# Fitting an antibody to cytochrome c oxidase assembly factor 5

A phenylalanine, set on a helix among leucines, lysines and arginines, marks this site on cytochrome c oxidase assembly factor 5 from Galdieria. The binder is an antibody Fv, with VH and VL each numbered sequentially. All structures and binding outcomes here are computed, and none has been measured.

Target sequence: MGKSCKGLFDELVRCLSNSDCVKNHPDRKTALKDCAKSNGSDVSDYCKGVRDSYYKCRRAAFDMRKRISGVPGY

Starting design, which is the first working design: VH: EVQLVESGGGLVQPGGSLRLSCAASGFTFSLALIHWVRQAPGKGLEWVAYIFKPIDLTSYADSVKGRFTISADTSKNTAYLQMNSLRAEDTAVYYCARSEPGISDDDSLDFYLDLDYWGQGTLVTVSS VL: DIQMTQSPSSLSASVGDRVTITCRASQSISNKLAWYQQKPGKAPKLLIYSNSNLASGVPSRFSGSRSGTDFTLTISSLQPEDFATYYCQQNYSDEWTFGQGTKVEIK

Folding the sequences together gives this model.
């Protein structure tokens, strides 16, 4: 995880930790992992937006590294 | 800069109690796991407990379950280890250390990451 | 819990030697293994995380590798500052465990 995406990751952990999904999850050890994948109403629309922004940020960082390392004439 | 400072160690009799503190700075305390790891004189490292406060997740080594309690006060950026019913084998330097949630290779969140920052340790001696 | 069996418990070596330390997990732990260095009177220092990744500031003479449940720390050319005790640690399960340590001493 790069520094450019860290703020989004931290907010994702924060909003998931406060979600109904995590609060009602039967196994606290897997709660964040499972709830990060939820598309239900037990995770807020705000938190789903943060998740989408984080994954977009991470994908952009990966794409930049790929272009720098592998594209002739770039 | 990340800092962890332990305090509260000392000499205590068997059966006694002691509370250790770990004051943290330089990172978002509420988003980290705080661990206690101990090392008996001349011996290796033994993991003791961790806490992840946002979901009140705690875990303990079998050797301390029922006797030790880890807790945290996020307003003070401080974790605590309450040690009760102390025994001679609990004599050790107690370190606090940090880990953070991360993303595993399968794009899932994961707590089980390395201990990247450690405090200096505080000595607990349990002796009659 | 997951037991980590580290070998040898100690070794003697000269500056410039290639040193290997092994750690065996009692079950599969994927790549969830870290290596730590500890000098006398100091806290442990993270060397390698996730089996093979060097922590920040760690010299390239350190490397980690894996074959199944057997993990190896290699120091390609031992330096005077590398005389220390080394620990492996699994972070696969929720009860973290360390190997018993390997003391590397000057011959």
């Amino acid at each position: 995880m790069g520094k450019s995406c860290k703020g989004l990751f931290d907010e994702l952990v924060r909003c998931l930790s406060n979600s109904d999904c995590v609060k009602n999850h039967p196994d606290r050890k897997t709660a964040l992992k499972d709830c990060a994948k939820s598309n239900g109403s037990d995770v807020s629309d705000y938190c789903k937006g943060v998740r989408d922004s984080y994954y977009k940020c991470r994908r952009a960082a990966f794409d930049m590294r790929k272009r720098i390392s592998g594209v002739p004439g770039y | 800069e990340v800092q962890l400072v332990e305090s509260g160690g000392g000499l205590v009799q068997p059966g006694g109690s002691l509370r250790l503190s770990c004051a943290a700075s330089g990172f978002t305390f509420s988003l980290a796991l705080i661990h206690w790891v101990r090392q008996a004189p001349g011996k290796g490292l033994e993991w003791v407990a961790y806490i992840f406060k946002p979901i009140d997740l705690t875990s303990y080594a079998d050797s301390v379950k029922g006797r030790f309690t880890i807790s945290a006060d996020t307003s003070k950026n401080t974790a605590y280890l309450q040690m009760n019913s102390l025994r001679a084998e609990d004599t050790a330097v107690y370190y606090c250390a940090r880990s953070e949630p991360g993303i595993s290779d399968d794009d899932s969140l994961d707590f089980y990451l390395d201990l990247d920052y450690w405090g200096q340790g505080t000595l607990v001696t349990v002796s009659s | 819990d997951i037991q980590m069996t580290q070998s040898p418990s100690s070794l003697s070596a000269s500056v410039g030697d290639r040193v290997t330390i092994t750690c065996r997990a009692s079950q599969s732990i994927s790549n969830k293994l870290a290596w730590y260095q500890q000098k006398p009177g100091k806290a442990p220092k993270l060397l390698i995380y996730s089996n093979s990744n060097l922590a920040s500031g760690v010299p390239s003479r350190f490397s980690g590798s894996r074959s199944g449940t057997d993990f190896t720390l290699t120091i390609s050319s031992l330096q005077p500052e590398d005389f220390a005790t080394y620990y492996c640690q699994q972070n696969y399960s929720d009860e973290w465990t360390f190997g018993q340590g390997t003391k590397v001493e000057i011959k």

## 1. VH Ser108→Arg/VL Asp94→Ser

VH Ser108 in CDR-H3 rests against target Lys33, and VL Asp94 in CDR-L3 forms a salt bridge with target Lys29. Could these edits cost the binder some of its grip?

Yes, the predicted grip loosens, and the working design stands. The mutant has no reliable pose to inspect, but removing an acid and adding a base plausibly suits this lysine-rich surface poorly.

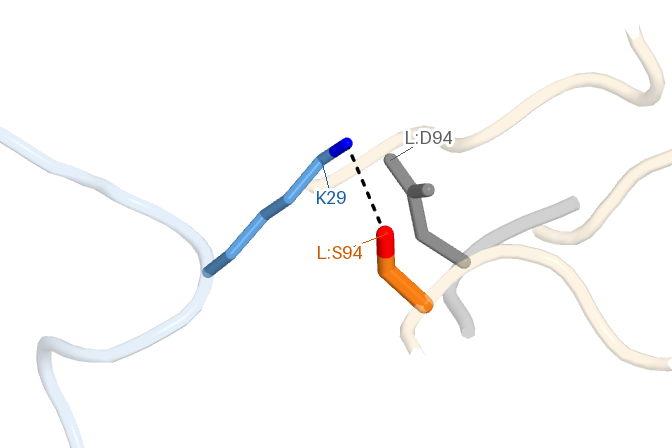
VL Asp94→Ser beside target Lys29, with the old side chain gray, the new one orange and target residues blue. Each close-up shows one of several predicted models, with close polar atoms joined by dashes; the description keeps to bonds found in a majority of the models.

## 2. VH Leu57→Arg/Gly102→Ser

VH Leu57 in CDR-H2 lies against target Arg28 and Lys29, while VH Gly102 in CDR-H3 grazes target Phe9. Can you tell me whether this pair improves affinity?

No, predicted affinity drops sharply, and the pair is set aside. No convincing pose emerges. The arginine may be repelled by its basic neighbours, though the serine could also contribute.

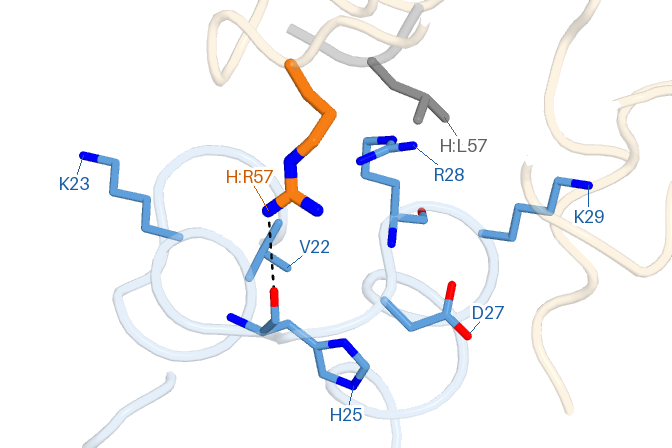
VH Leu57→Arg near target Val22, Arg28 and Lys29.

## 3. VH Leu31→Met/Leu109→Asn

VH Leu31 in CDR-H1 covers target Asp10, Val13 and Arg14, and VH Leu109 in CDR-H3 nestles against target Phe9, Leu32 and Ala36. Are these edits expected to increase affinity?

No, a decrease is expected, so both leucines stay. The mutant's placement is uncertain. A polar amide in that greasy patch seems the likelier problem, but the methionine is not tested separately.

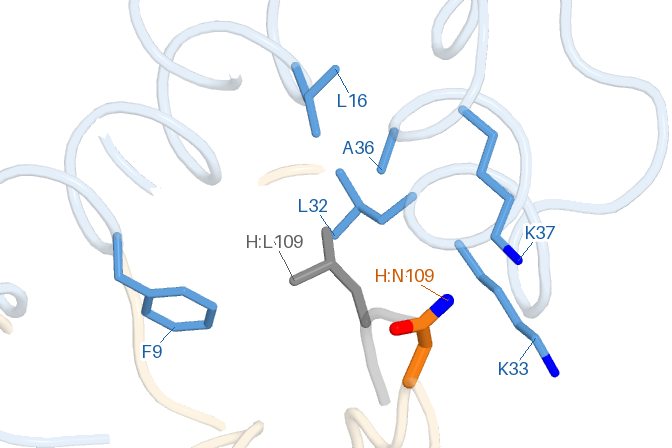
VH Leu109→Asn, laid onto the earlier design's pose, near target Phe9, Leu32 and Ala36.

## 4. VH Pro54→Ala/Leu109→Ile

VH Pro54 in CDR-H2 only brushes target Ser17, while VH Leu109 sits on target Phe9, Leu32 and Ala36. Would these edits be worth keeping?

Yes, predicted binding improves, and this becomes the working design. Ala54 still brushes Ser17. Ile109 keeps Phe9 and Ala36 and trades Leu32 for target Leu12, while VH Asp107 gains a salt bridge to target Arg59. Isoleucine's branching may fit the patch better, or losing the proline may relax CDR-H2.

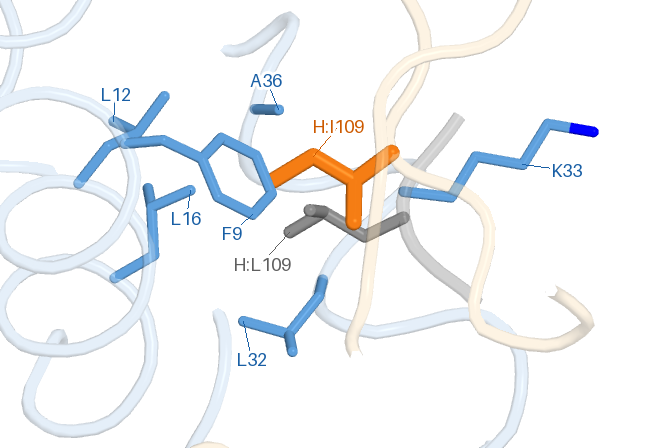
VH Leu109→Ile among target Phe9, Leu12, Leu32 and Ala36.

## 5. VH Gly102→Leu/VL Ser56→Leu

VH Gly102 skims target Phe9, and VL Ser56 in CDR-L2 has no lasting contact with the target. Is binding diminished in this mutant?

Yes, it is diminished in the model, and neither edit is kept. Leu102 still only skims Phe9, and Leu56 reaches nothing consistently. The added hydrophobic bulk finds no new packing, but the contacts do not explain the decline.

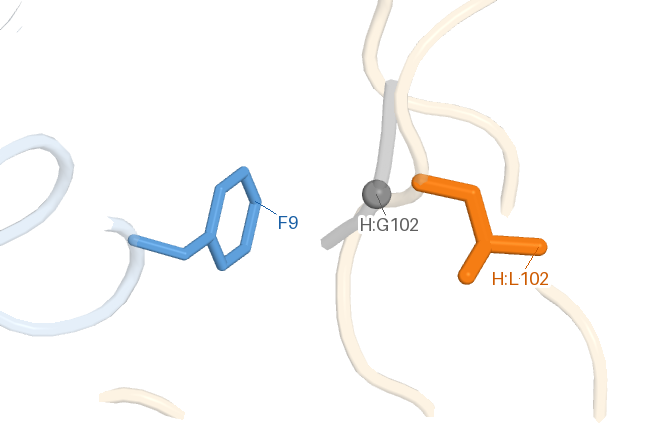
VH Gly102→Leu beside target Phe9.

## 6. VL Asn53→Glu

VL Asn53 in CDR-L2 makes no regular contact with the target. Could a glutamate here loosen the grip?

No, the predicted grip stays about as before, and the working design is unchanged. Glu53 finds no stable partner either. An extra acid apparently offers little, even against a basic target, when it has nothing to pair with.

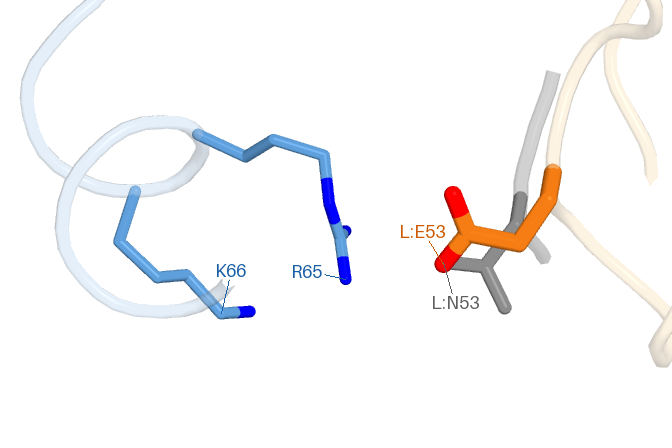
VL Asn53→Glu with target Arg65 and Lys66.

## 7. VH Ser108→Thr

VH Ser108 leans on target Lys33. Would you say that threonine improves affinity?

No, computed affinity is roughly steady, and serine stays. Thr108 leans on the same lysine, while VH Asp107 loses its salt bridge to target Arg59. The position seems to tolerate either small hydroxyl side chain, and that bridge appears dispensable.

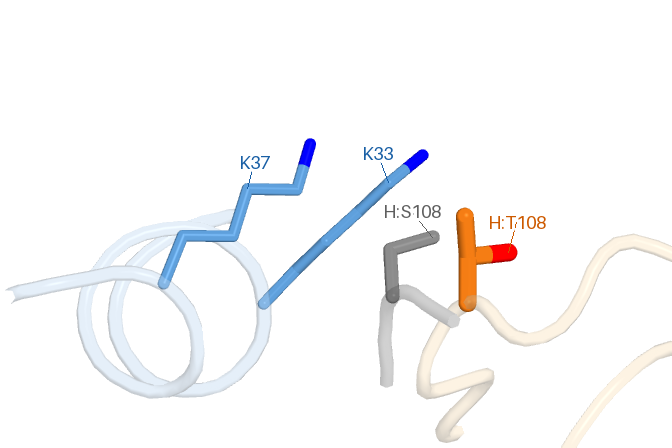
VH Ser108→Thr near target Lys33 and Lys37.

## 8. VH Phe52→Trp/VL Asp94→Thr

VH Phe52 in CDR-H2 presses on target Leu32, and VL Asp94 lies against target Lys29. Should these edits be expected to raise affinity?

No, a large decrease is expected, and both are discarded. The mutant cannot be placed with confidence. Tryptophan may be too bulky beside Leu32, and threonine gives up the negative charge next to Lys29; either could be responsible.

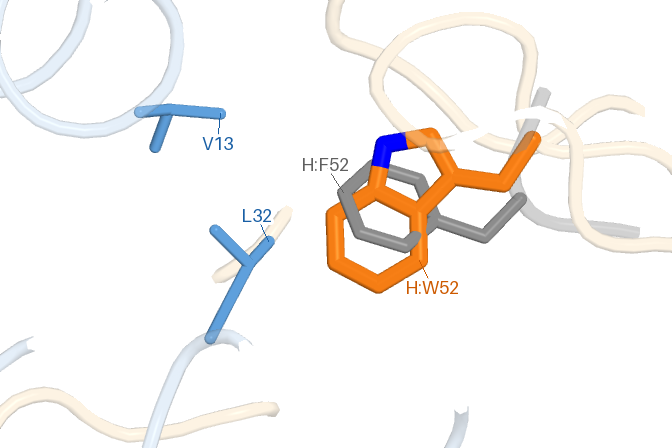
VH Phe52→Trp near target Val13 and Leu32.

## 9. VH Ala54→Leu/Ser104→Tyr

VH Ala54 lightly touches target Ser17, and VH Ser104 in CDR-H3 does the same with target Arg58. If adopted, would these larger side chains be worth keeping?

Not especially: predicted binding barely changes, so the working design holds. Leu54 now rests on target Val13 and Ser17, but Tyr104 remains marginal. The pose shifts, and VH Asp107 loses its bridge to target Arg59. The rearrangement may offset whatever the new packing offers.

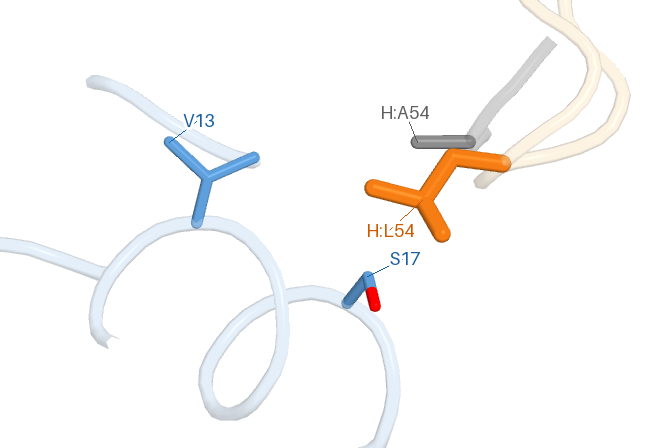
VH Ala54→Leu beside target Val13 and Ser17.

## 10. VH Ile103→Thr

VH Ile103 in CDR-H3 contacts target Phe9, Tyr54 and Arg58. Is binding diminished with threonine in its place?

No, modelled binding is enhanced, and Thr103 joins the working design. It gives up Phe9, stays against Tyr54 and Arg58, and hydrogen-bonds to Tyr54. VH Ser104 also gains a backbone hydrogen bond to Arg58. The gain belongs to this lone edit, probably because threonine keeps a branched shape while offering a hydroxyl to a partly polar spot.

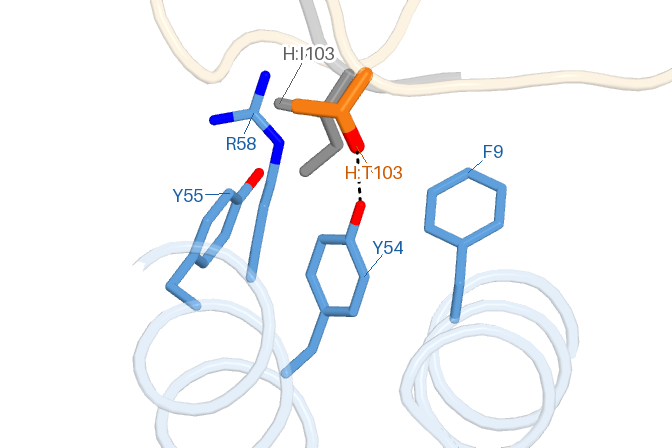
VH Ile103→Thr among target Phe9, Tyr54, Tyr55 and Arg58.

## 11. VH Phe111→Asp/VL Asp94→Tyr

VH Phe111 in CDR-H3 sits against target Leu32, and VL Asp94 is salt-bridged to target Lys29. Could this pair cost the binder some grip?

Yes, the predicted grip loosens greatly, and the pair is dropped. With no trustworthy pose, the reasons are inferred: a charge replaces a ring beside a leucine, and Lys29 loses its acidic partner. Every mutant lacking Asp94 has fared worse, though each carries another edit.

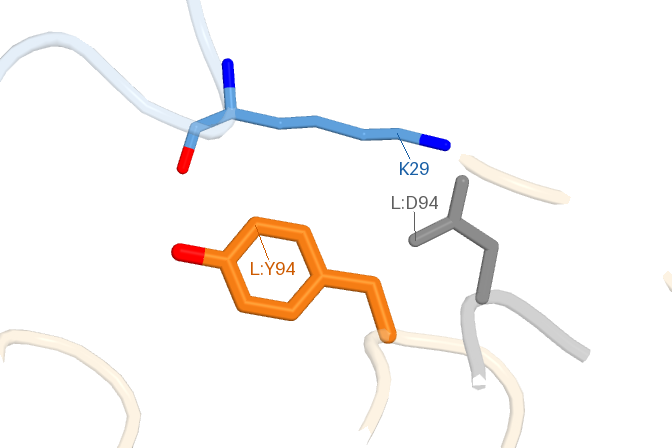
VL Asp94→Tyr, laid onto the earlier design's pose, beside target Lys29.

## 12. VH Leu31→Val/Ser59→Asp

VH Leu31 spans target Asp10, Val13 and Arg14, while VH Ser59 in CDR-H2 just reaches target Lys29. Can you tell me whether these edits improve affinity?

No, predicted affinity falls steeply, and the working design remains. Val31 keeps Asp10 and Val13 but misses Arg14. Asp59 forms a salt bridge with Lys29, while VH Asp107 loses its bridge to target Arg59. Valine may be too short, or the new acid may crowd VL Asp94, which already pairs with Lys29.

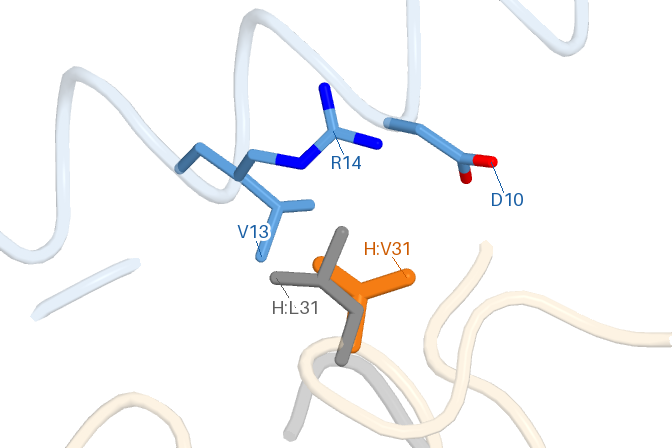
VH Leu31→Val beside target Asp10, Val13 and Arg14.

## 13. VH Ile55→Ser/Asp107→Gly

VH Ile55 in CDR-H2 fits against target Ser17, Val22 and Arg28, with a backbone hydrogen bond to Arg28. VH Asp107 in CDR-H3 rests on and hydrogen-bonds to target Tyr55, and salt-bridges target Arg58 and Arg59. Is an increase in affinity expected from these edits?

No, a large decrease is expected, and neither is carried forward. Ser55 makes only a hydrogen bond to Ser17, and Gly107 merely grazes target Tyr54, Tyr55 and Arg58. VH Glu100 loses its bridge to target Lys6, and VH Leu57 and VL Asp94 stop resting on target Lys29. New contacts elsewhere, including VH Pro101 on target Val13, apparently cannot replace the lost packing and charge pairing.

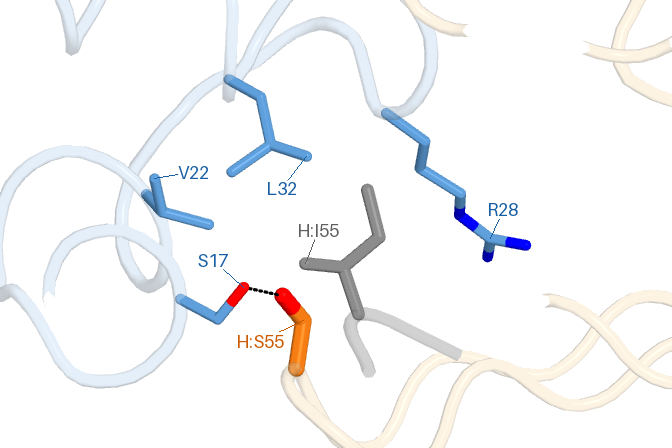
VH Ile55→Ser near target Ser17, Val22 and Arg28.

## 14. VH Gly102→Asp/Phe111→Ile

VH Gly102 is at the fringe of target Phe9, and VH Phe111 bears on target Leu32. Would this pair be worth adopting?

Yes, predicted binding improves greatly, making this the working design. Asp102 remains at the fringe, and Ile111 lies against target Lys29 instead of Leu32. VH Asp106 gains a backbone hydrogen bond to target Lys37, and VH Ser108 rests on Lys37 and bonds to the backbone of target Lys33. The links from VH Ser104 to target Arg58 and VH Asp107 to target Arg59 disappear. CDR-H3 may settle better with a smaller hydrophobe and more negative charge, but neither edit can be credited alone.

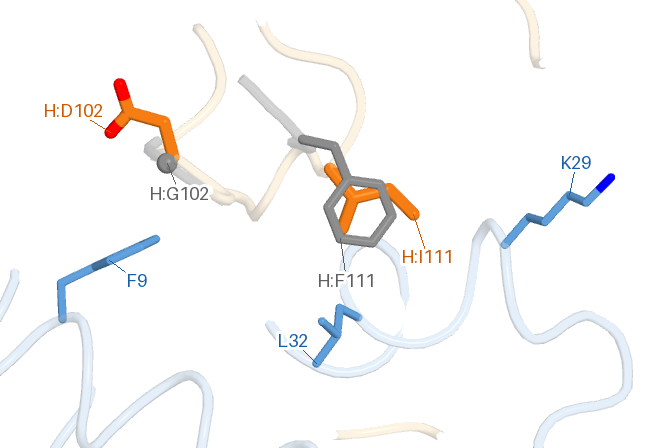
VH Phe111→Ile/Gly102→Asp near target Phe9, Lys29 and Leu32.

## 15. VH Ser104→Leu/Ile109→Leu

VH Ser104 makes glancing contact with target Arg58, and VH Ile109 sits among target Phe9, Leu12, Leu32 and Ala36. Is binding diminished in this mutant?

Yes, computed binding is diminished, so the working design stands. Leu104 only brushes target Lys33 and Arg58. Leu109 loses Leu12 but gains a backbone hydrogen bond with Lys33, while VH Ser108 loses its own bond there and VH Asp106 salt-bridges target Lys37. Together with mutant 4, this suggests that isoleucine's reach to Leu12 matters, although both comparisons include a second edit.

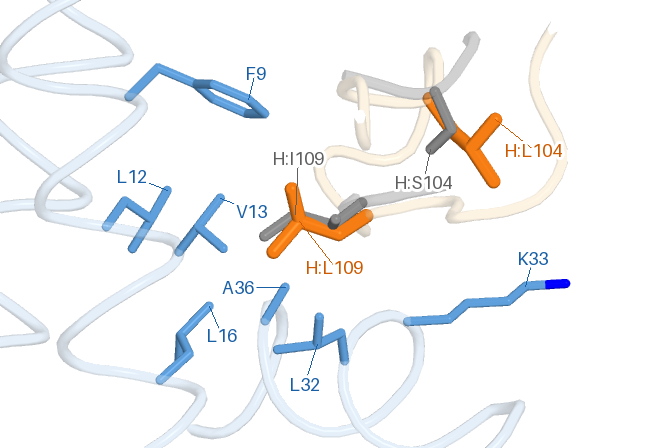
VH Ile109→Leu/Ser104→Leu near target Phe9, Leu12, Leu32 and Lys33.

## What the target wants

The best design is mutant 14, carrying VH Pro54→Ala/Gly102→Asp/Ile103→Thr/Leu109→Ile/Phe111→Ile. It has a confidently modelled interface and is predicted to bind far better than the start.

Final design: VH: EVQLVESGGGLVQPGGSLRLSCAASGFTFSLALIHWVRQAPGKGLEWVAYIFKAIDLTSYADSVKGRFTISADTSKNTAYLQMNSLRAEDTAVYYCARSEPDTSDDDSIDIYLDLDYWGQGTLVTVSS VL: DIQMTQSPSSLSASVGDRVTITCRASQSISNKLAWYQQKPGKAPKLLIYSNSNLASGVPSRFSGSRSGTDFTLTISSLQPEDFATYYCQQNYSDEWTFGQGTKVEIK

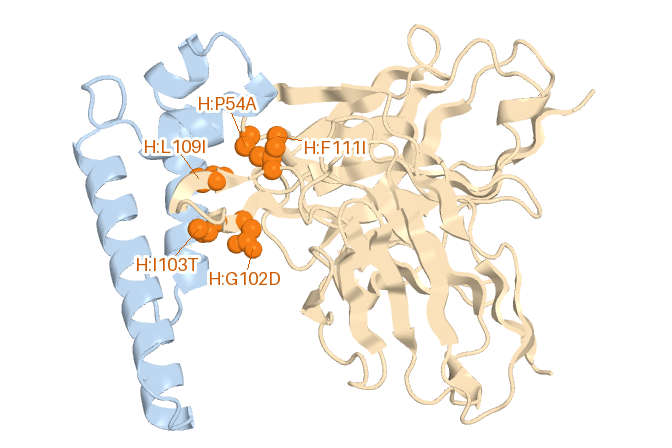
The whole final complex, with the target pale blue, the binder pale orange and side chains that differ from the start as orange spheres.

The predictions favor a hydrophobic centre, with VH Ile109 on target Phe9, Leu12, Leu32 and Ala36, supported by VH Pro101 on Phe9 and VH Phe52 on Leu32. Around it they favor aliphatic side chains: VH Leu31 over target Asp10, Val13 and Arg14, VH Ile55 on target Ser17 and Val22, and VH Leu57 and Ile111 along target Lys29.

At the rim they favor acids with partners: VH Glu100 with target Lys6, VH Asp107 with target Arg58, and VL Asp94 with target Lys29. Small hydroxyl side chains suit VH 103, beside target Tyr54, and VH 108, beside target Lys33 and Lys37. VH Asp102 is part of the largest gain, though it has no clear partner.

The predictions disfavor arginines facing this basic surface, losing the paired acids, polar replacements for the packing residues, and tryptophan at VH 52. Extra bulk at marginal positions brings no predicted gain. Most of these cautions come from paired edits, so the part played by each residue remains an inference.